User: The target is a ULD domain-containing protein from Tylenchina.

Target sequence: MFTIKVVIERIKPQNCLTCSNEGETILDTFVVVNGEIAFNKLVESVLKDLGMPHLINESKGLIQINNWKPLQFEQITDNLQQPITNLLKEISSNLMLKILTKKYVP

Starting binder sequence: NMAEKYLRIMREIKKRYPKEMEKIEKEFLESGEKDADVAQDLFFKNLPGEMAFKIFYEFVKEVFQ

The two are predicted to dock like this:
């Protein structure tokens, strides 16, 4: 079990009409996760724990270390079925899970 | 000068991972822009994902200090 910072951002459906391309932050919190969860189930698990299961099919997760550019899970590993603790345990204090969603949550 | 700091740290990591870091250091020296995004991209361009992530995290830890 370890605690990670989770940030959920809404991507505007029109993507670039404002020219900022910066997403709106919906939620910025900490979540306790079971390190045995697979990478391909992490976003689903976090969204369920936060009471937002309706976002699961509209969201993509990214791993960000400090202020460095976010990484796709597929950049980190070829095996998304492995437990997240295999790769993320040592970095949990510097880790943010960024969840990008297309759907607005009132 | 952050470009000099990044290069120095790449050279320290190369002592531990000589084969993995050889191309990364070379391409960073040859790059026109020597910023954080260029440095990060070189790790993931030149190494398999899990190895890239492991070594990149060691690099980030050194930069953070």
């Amino acid at each position: 079990m370890f605690t990670i910072k989770v940030v959920i951002e809404r991507i505007k459906p029109q993507n670039c009409l404002t020219c900022s391309n910066e997403g709106e932050t919906i939620l910025d919190t900490f979540v306790v996760v079971n390190g045995e969860i697979a990478f391909n189930k992490l976003v689903e698990s976090v969204l369920k724990d936060l009471g937002m299961p309706h976002l699961i099919n509209e969201s993509k997760g990214l791993i960000q270390i400090n202020n460095w550019k976010p990484l796709q899970f597929e950049q980190i590993t070829d095996n998304l079925q492995q437990p997240i603790t295999n790769l993320l345990k040592e970095i949990s204090s510097n880790l943010m899970l960024k969840i990008l969603t297309k759907k607005y949550v009132p | 000068n952050m470009a000099e700091k990044y290069l120095r740290i790449m050279r320290e990591i190369k002592k531990r991972y000589p084969k993995e870091m050889e191309k990364i250091e070379k391409e960073f020296l040859e790059s026109g822009e020597k910023d954080a995004d260029v440095a990060q991209d070189l790790f993931f361009k030149n190494l398999p994902g899990e190895m890239a992530f492991k070594i990149f995290y060691e690099f980030v830890k050194e930069v953070f200090q």

Advisor: Every structure and every effect on binding here is computed, not measured.

User: The first design is I13V. The binder's Ile13, in helix 1, has no steady contact with the target. Which direction does binding move?

Advisor: Sharply downward, by prediction, and no reliable complex emerges. Contacts don't explain this, though losing a methyl group might loosen the binder's own packing. The starting design remains the incumbent.

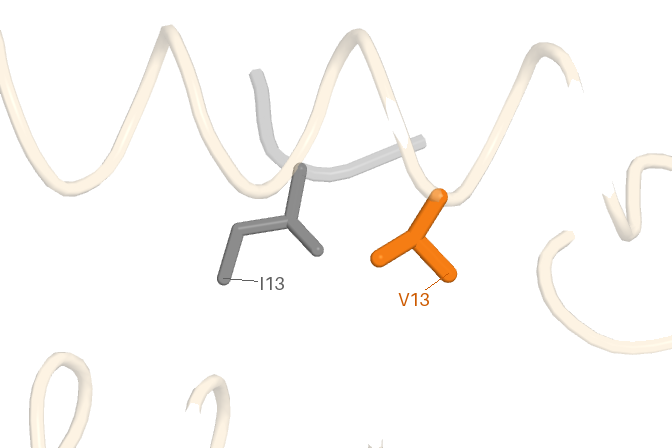
I13V, with no target residue near enough to draw; close-ups show old side chains in gray, new ones in orange and target residues in blue. Dashes in these pictures mark polar contacts in a single prediction; the text follows the consensus of the predictions, so the two can differ.

User: The binder's Tyr6, also in helix 1, rests against the target's Trp68. True or false: Y6W would outperform the incumbent.

Advisor: False, it is predicted to underperform badly. Trp6 still meets Trp68, and the binder's Met2 and Ile9 join it, but its Ala36, Gln40 and Phe59 lose that contact. The larger ring probably disturbs the pocket around Trp68.

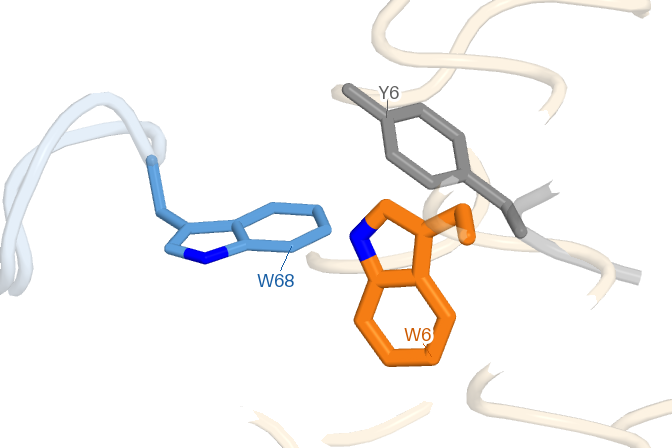
Y6W beside the target's Trp68.

User: Next come F44D, G49L and V60W. Phe44 in helix 3 lies against the target's Leu71. In helix 4, Gly49 grazes the target's Gln75 and Ile76, and Val60 meets its Trp68. Can these mutations be regarded as beneficial?

Advisor: No, they are predicted to be highly detrimental, leaving no dependable binding mode. A charge beside Leu71 or crowding at positions 49 and 60 could each be responsible.

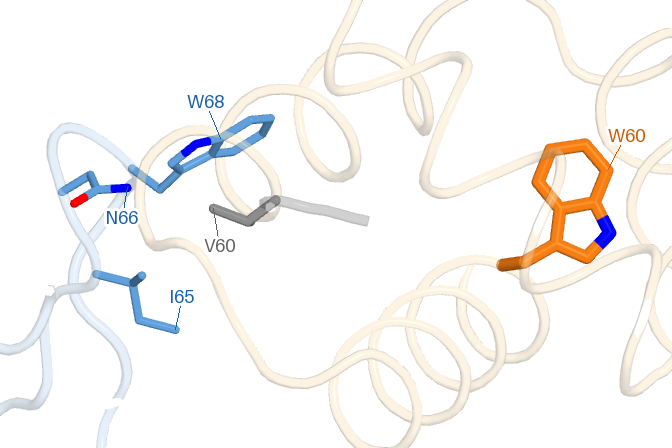
V60W with the target's Ile65, Asn66 and Trp68.

User: How does G49F look on its own, replacing that lightly touching glycine?

Advisor: Poor; predicted binding deteriorates greatly. Phe49 reaches the target's Gln75, Thr77 and Asp78, but these are polar partners for a greasy ring. Its bulk may also hinder the helix's close approach.

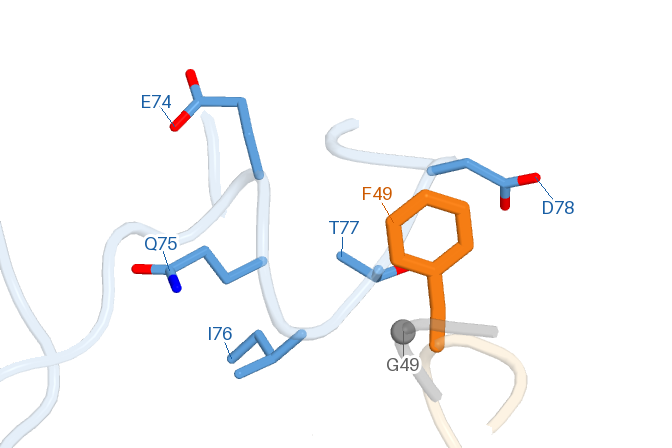
G49F alongside the target's Glu74 through Asp78.

User: Now F44I, E50L and Y57N, where Phe44 again gives up its ring beside the target's Leu71. In helix 4, Glu50 hydrogen-bonds to the target's Thr77 and Gln82, touches Leu87 and pairs backbones with Ile76. Tyr57 contacts the target's Ile65 and Ile91 and hydrogen-bonds to Asn94. Do they strengthen the binder's hold?

Advisor: No, modelled binding gets much weaker, and the binder's placement becomes uncertain. Leucine cannot make glutamate's side-chain hydrogen bonds, which is one plausible cause among three mutations.

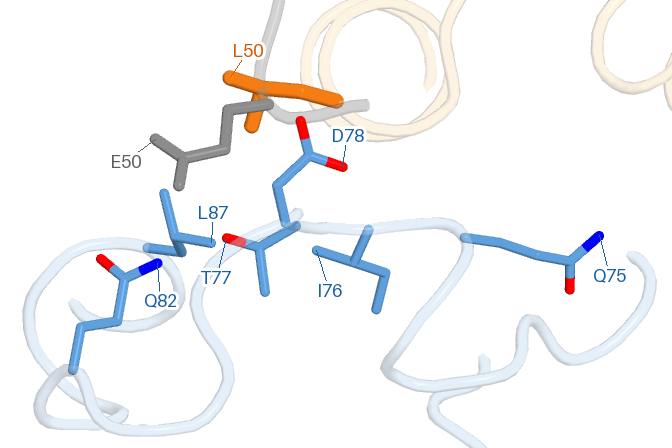
E50L near the target's Ile76, Thr77, Gln82 and Leu87.

User: The binder's Phe53, in helix 4, nestles among the target's Ile65, Leu71, Ile76, Leu87, Leu88 and Ile91, while Val60 touches Trp68. Is F53N with V60I an upgrade?

Advisor: No, it's a major predicted downgrade, with no convincing complex. A small, polar asparagine probably leaves that hydrophobic pocket underfilled, although V60I may contribute.

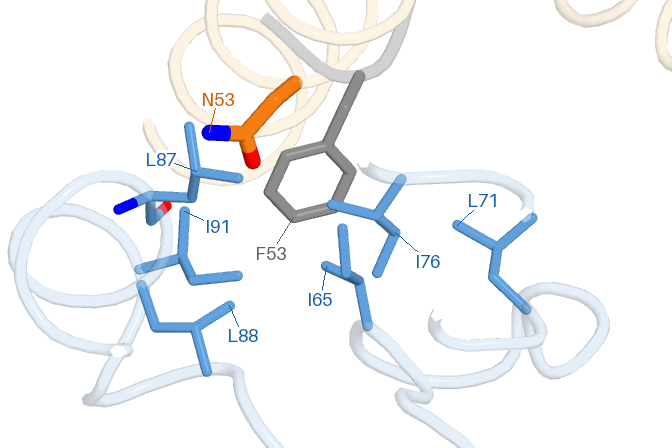
F53N amid the target's Ile65, Leu71, Ile76, Leu87, Leu88 and Ile91.

User: E50I replaces the glutamate bonded to the target's Thr77 and Gln82, and F64L replaces a helix 4 ring that just brushes its Asn66. Which way does binding go with both?

Advisor: Steeply downward in the prediction. Ile50 only skims the target's Ile76 and Thr77, and the binder's Phe53 loses Ile65, Leu87 and Leu88. Leu64 reaches the target's Asn94 and the binder's Lys61 forms a salt bridge with Glu90, but these don't compensate. Glu50 may help seat Phe53, though neither mutation is isolated.

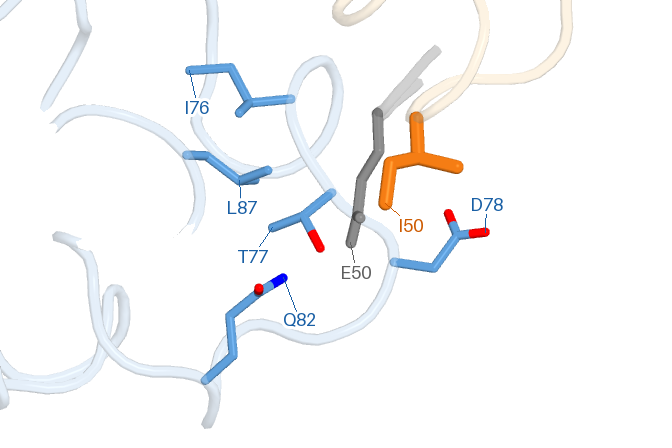
E50I with the target's Ile76, Thr77, Gln82 and Leu87.

User: In helix 3, Ala36 and Gln40 touch the target's Trp68, and Gln40 also contacts Lys69 and hydrogen-bonds to its backbone. Phe53 fills the hydrophobic pocket. True or false: A36S, Q40M and F53Y together would outperform the incumbent.

Advisor: False, they are expected to fall far short, without a trustworthy docked arrangement. Methionine forfeits the hydrogen bond and tyrosine brings a hydroxyl into greasy surroundings. Either could matter, as could the serine.

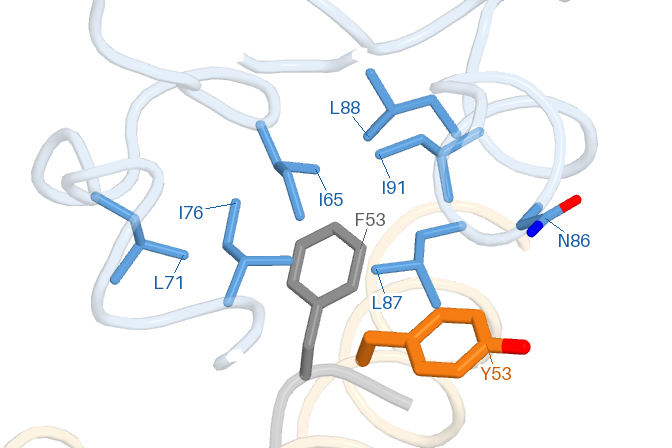
F53Y among the target's Ile65, Leu71, Ile76, Leu87, Leu88 and Ile91.

User: A36L, D37V and F44L all fall in helix 3, where the old residues touch the target's Trp68, graze Lys69 and lean on Leu71, respectively. Are they beneficial?

Advisor: No, they are computed to be very detrimental, and the binder finds no clear position. Leu36 may crowd Trp68, Val37 removes a negative charge near Lys69, and Leu44 offers less surface. The blame can't be divided.

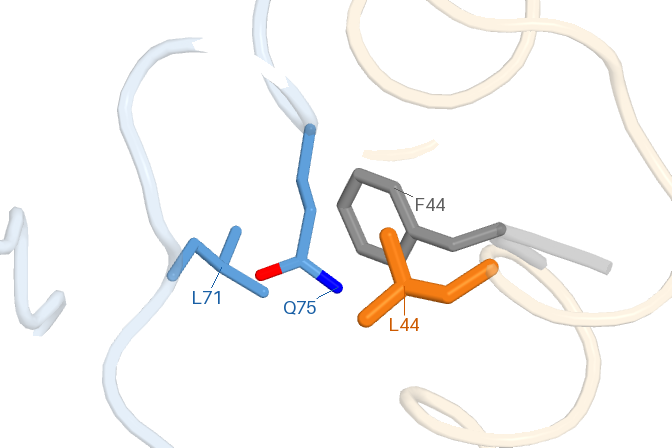
F44L beside the target's Leu71 and Gln75.

User: Ala36 touches the target's Trp68, and Tyr57 lies on its Ile65 and Ile91 while bonding to Asn94. How does A36Q with Y57A look?

Advisor: Promising: predicted binding improves, making this the incumbent. Gln36 keeps the Trp68 contact and hydrogen-bonds to the target's Asn67, including its backbone. Ala57 only grazes Ile65 and Ile91, yet the binder's Phe56 now reaches Leu71 and its Val60 reaches Ile65. The new bonds may help, or the smaller residue may let helix 4 settle closer.

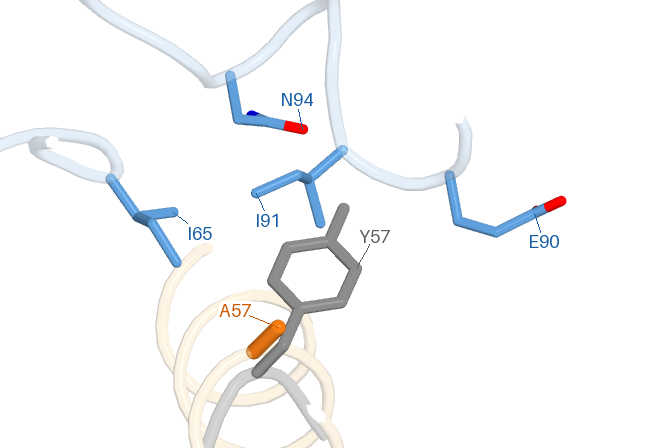
Y57A near the target's Ile65, Glu90, Ile91 and Asn94.

User: The binder's Met51, in helix 4, makes no lasting target contact. Does M51T strengthen binding?

Advisor: No, predicted binding gets far weaker. Thr51 stays off the target too, but the binder's Tyr6 and Gln40 lose Trp68, and Gln36 loses its bond to Asn67's backbone, while Asp37 gains contact with Lys69. Threonine suits helices less well than methionine, so the effect may travel through the binder's fold.

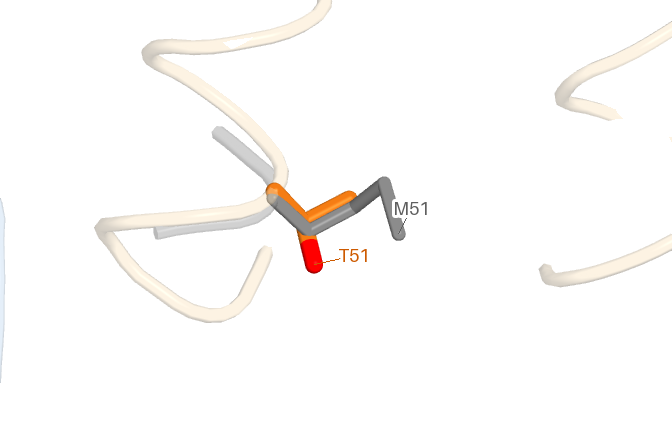
M51T, with no target residue close enough to show.

User: The binder's Gln40 touches the target's Trp68 and bonds to Lys69's backbone, while its Asp41 forms a salt bridge with that lysine. Is Q40H with D41L an upgrade?

Advisor: No, it's a severe downgrade in the model, which yields no credible complex. Leucine cannot pair with the lysine's charge and histidine may miss the backbone bond, so both polar holds on Lys69 are probably compromised.

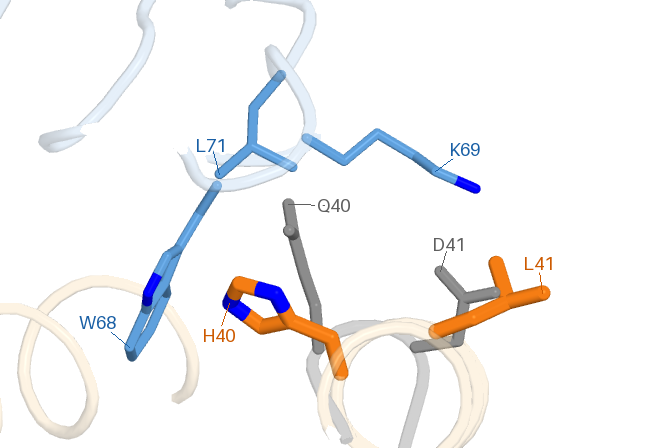
Q40H and D41L with the target's Trp68, Lys69 and Leu71.

User: Lys61, in helix 4, only skims the target's Glu90, Ile91 and Asn94. Which direction does binding move with K61L?

Advisor: Upward, by prediction, so the incumbent now carries K61L as well. Leu61 settles against the target's Asn94, and the binder's Ala57 makes firmer contact with Ile91. A compact nonpolar side chain probably fits this edge better than a flexible, charged one.

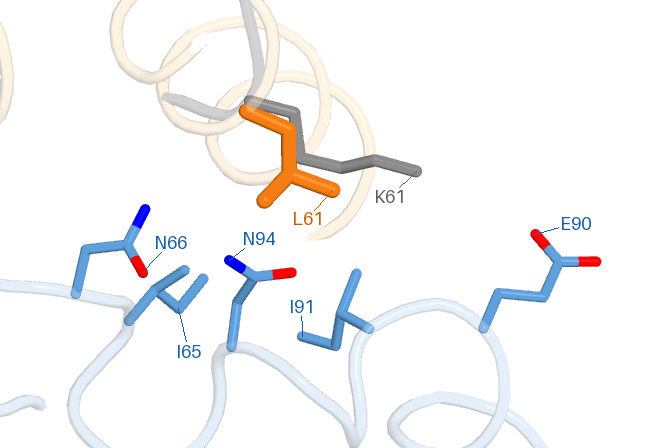
K61L near the target's Glu90, Ile91 and Asn94.

User: The binder's Phe53 now touches the target's Ile63 along with the rest of its pocket. True or false: F53E would outperform the incumbent.

Advisor: False, it is predicted to do far worse, with no well-defined bound state. This mutation comes alone, so it points directly to position 53. Burying a carboxylate among leucines and isoleucines is probably very costly.

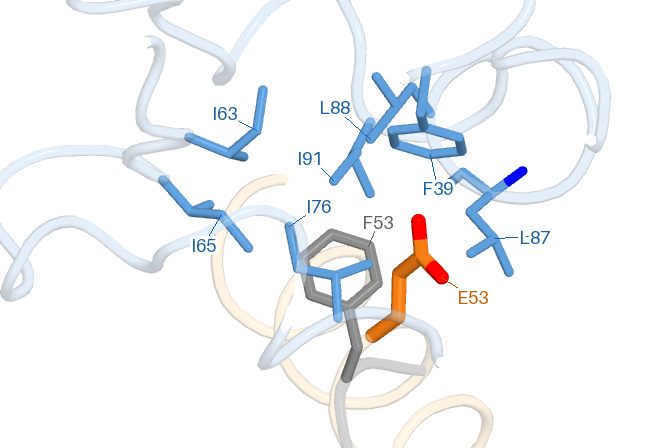
F53E facing the target's Phe39, Ile63, Ile65, Ile76, Leu87, Leu88 and Ile91.

User: Lys23, in helix 2, has no steady target contact. In helix 4, Phe59 touches the target's Trp68, and Phe64 now rests on its Asn66. Can K23A, F59Y and F64D be regarded as beneficial?

Advisor: Yes, the set is predicted to be beneficial and joins the incumbent. Asp64 hydrogen-bonds to the target's Asn66 and Trp68, Tyr59 keeps the Trp68 contact, and Ala23 stays clear. The binder's Phe44 gains Gln75, while its Ala39 and Gln40 lose Trp68 and its Val60 loses Asn66. Aspartate's bonds to this polar loop are a plausible explanation, but no mutation is isolated.

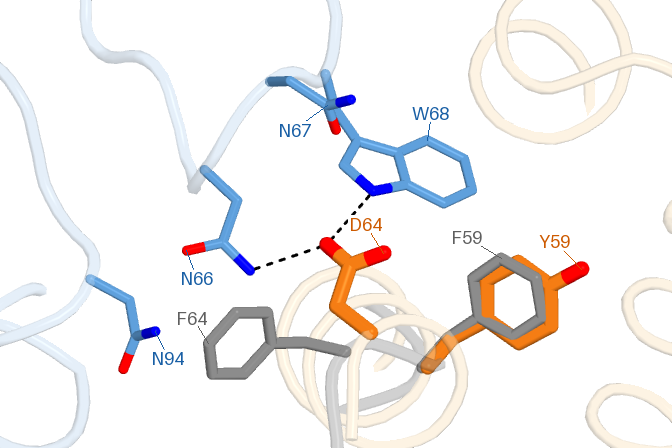
F64D and F59Y with the target's Asn66, Asn67, Trp68 and Asn94.

User: The binder's Tyr17, in a loop, makes no steady contact, Gln36 now just rests on the target's Trp68, and Leu61 lies against its Asn94. How do Y17H, Q36R and L61M look?

Advisor: Unremarkable, with predicted binding about unchanged, so the incumbent stays. Arg36 touches Trp68 and bonds to Asn67's backbone, Met61 contacts both Ile91 and Asn94, and His17 remains off the target. These may be workable substitutes, or their effects may cancel.

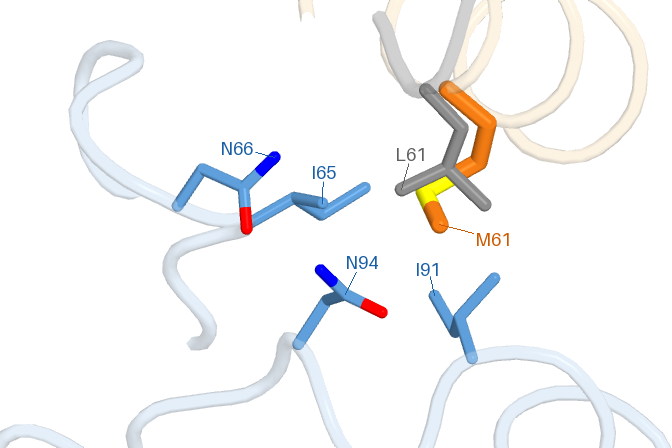
L61M near the target's Ile65, Asn66, Ile91 and Asn94.

User: Which design is best overall?

Advisor: The one carrying K23A, A36Q, Y57A, F59Y, K61L and F64D. It has a confidently modelled interface and is predicted to bind far better than the start.

Final sequence: NMAEKYLRIMREIKKRYPKEMEAIEKEFLESGEKDQDVAQDLFFKNLPGEMAFKIFAEYVLEVDQ

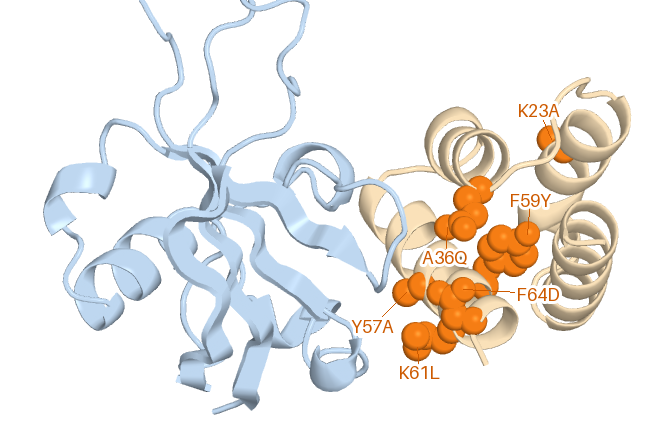
The final complex, with the target pale blue, the binder pale orange and side chains that differ from the start as orange spheres.

User: What does this target want from a binder?

Advisor: The predictions favor phenylalanine at binder position 53, filling the target's pocket of leucines and isoleucines, with Phe44 and Phe56 against the target's Leu71. They also favor enclosing the target's Trp68 with the binder's Tyr6, Gln36, Phe56, Tyr59, Val60 and Val63.

Around these contacts, they favor matched polar groups: Glu50 for the target's Thr77 and Gln82, Gln40 and Asp41 for its Lys69, and Asp64 for its Asn66 and Trp68. Leucine suits position 61, and alanine appears to suffice at 57. Most of these preferences rest on combined mutations or modelled contacts, so they are tentative.

The predictions argue against a charge at 53, bulkier rings at 6 or 49, and nonpolar replacements at 40, 41 or 50. They also favor keeping the binder's Ile13 and Met51, which seem to matter without any steady contact with the target.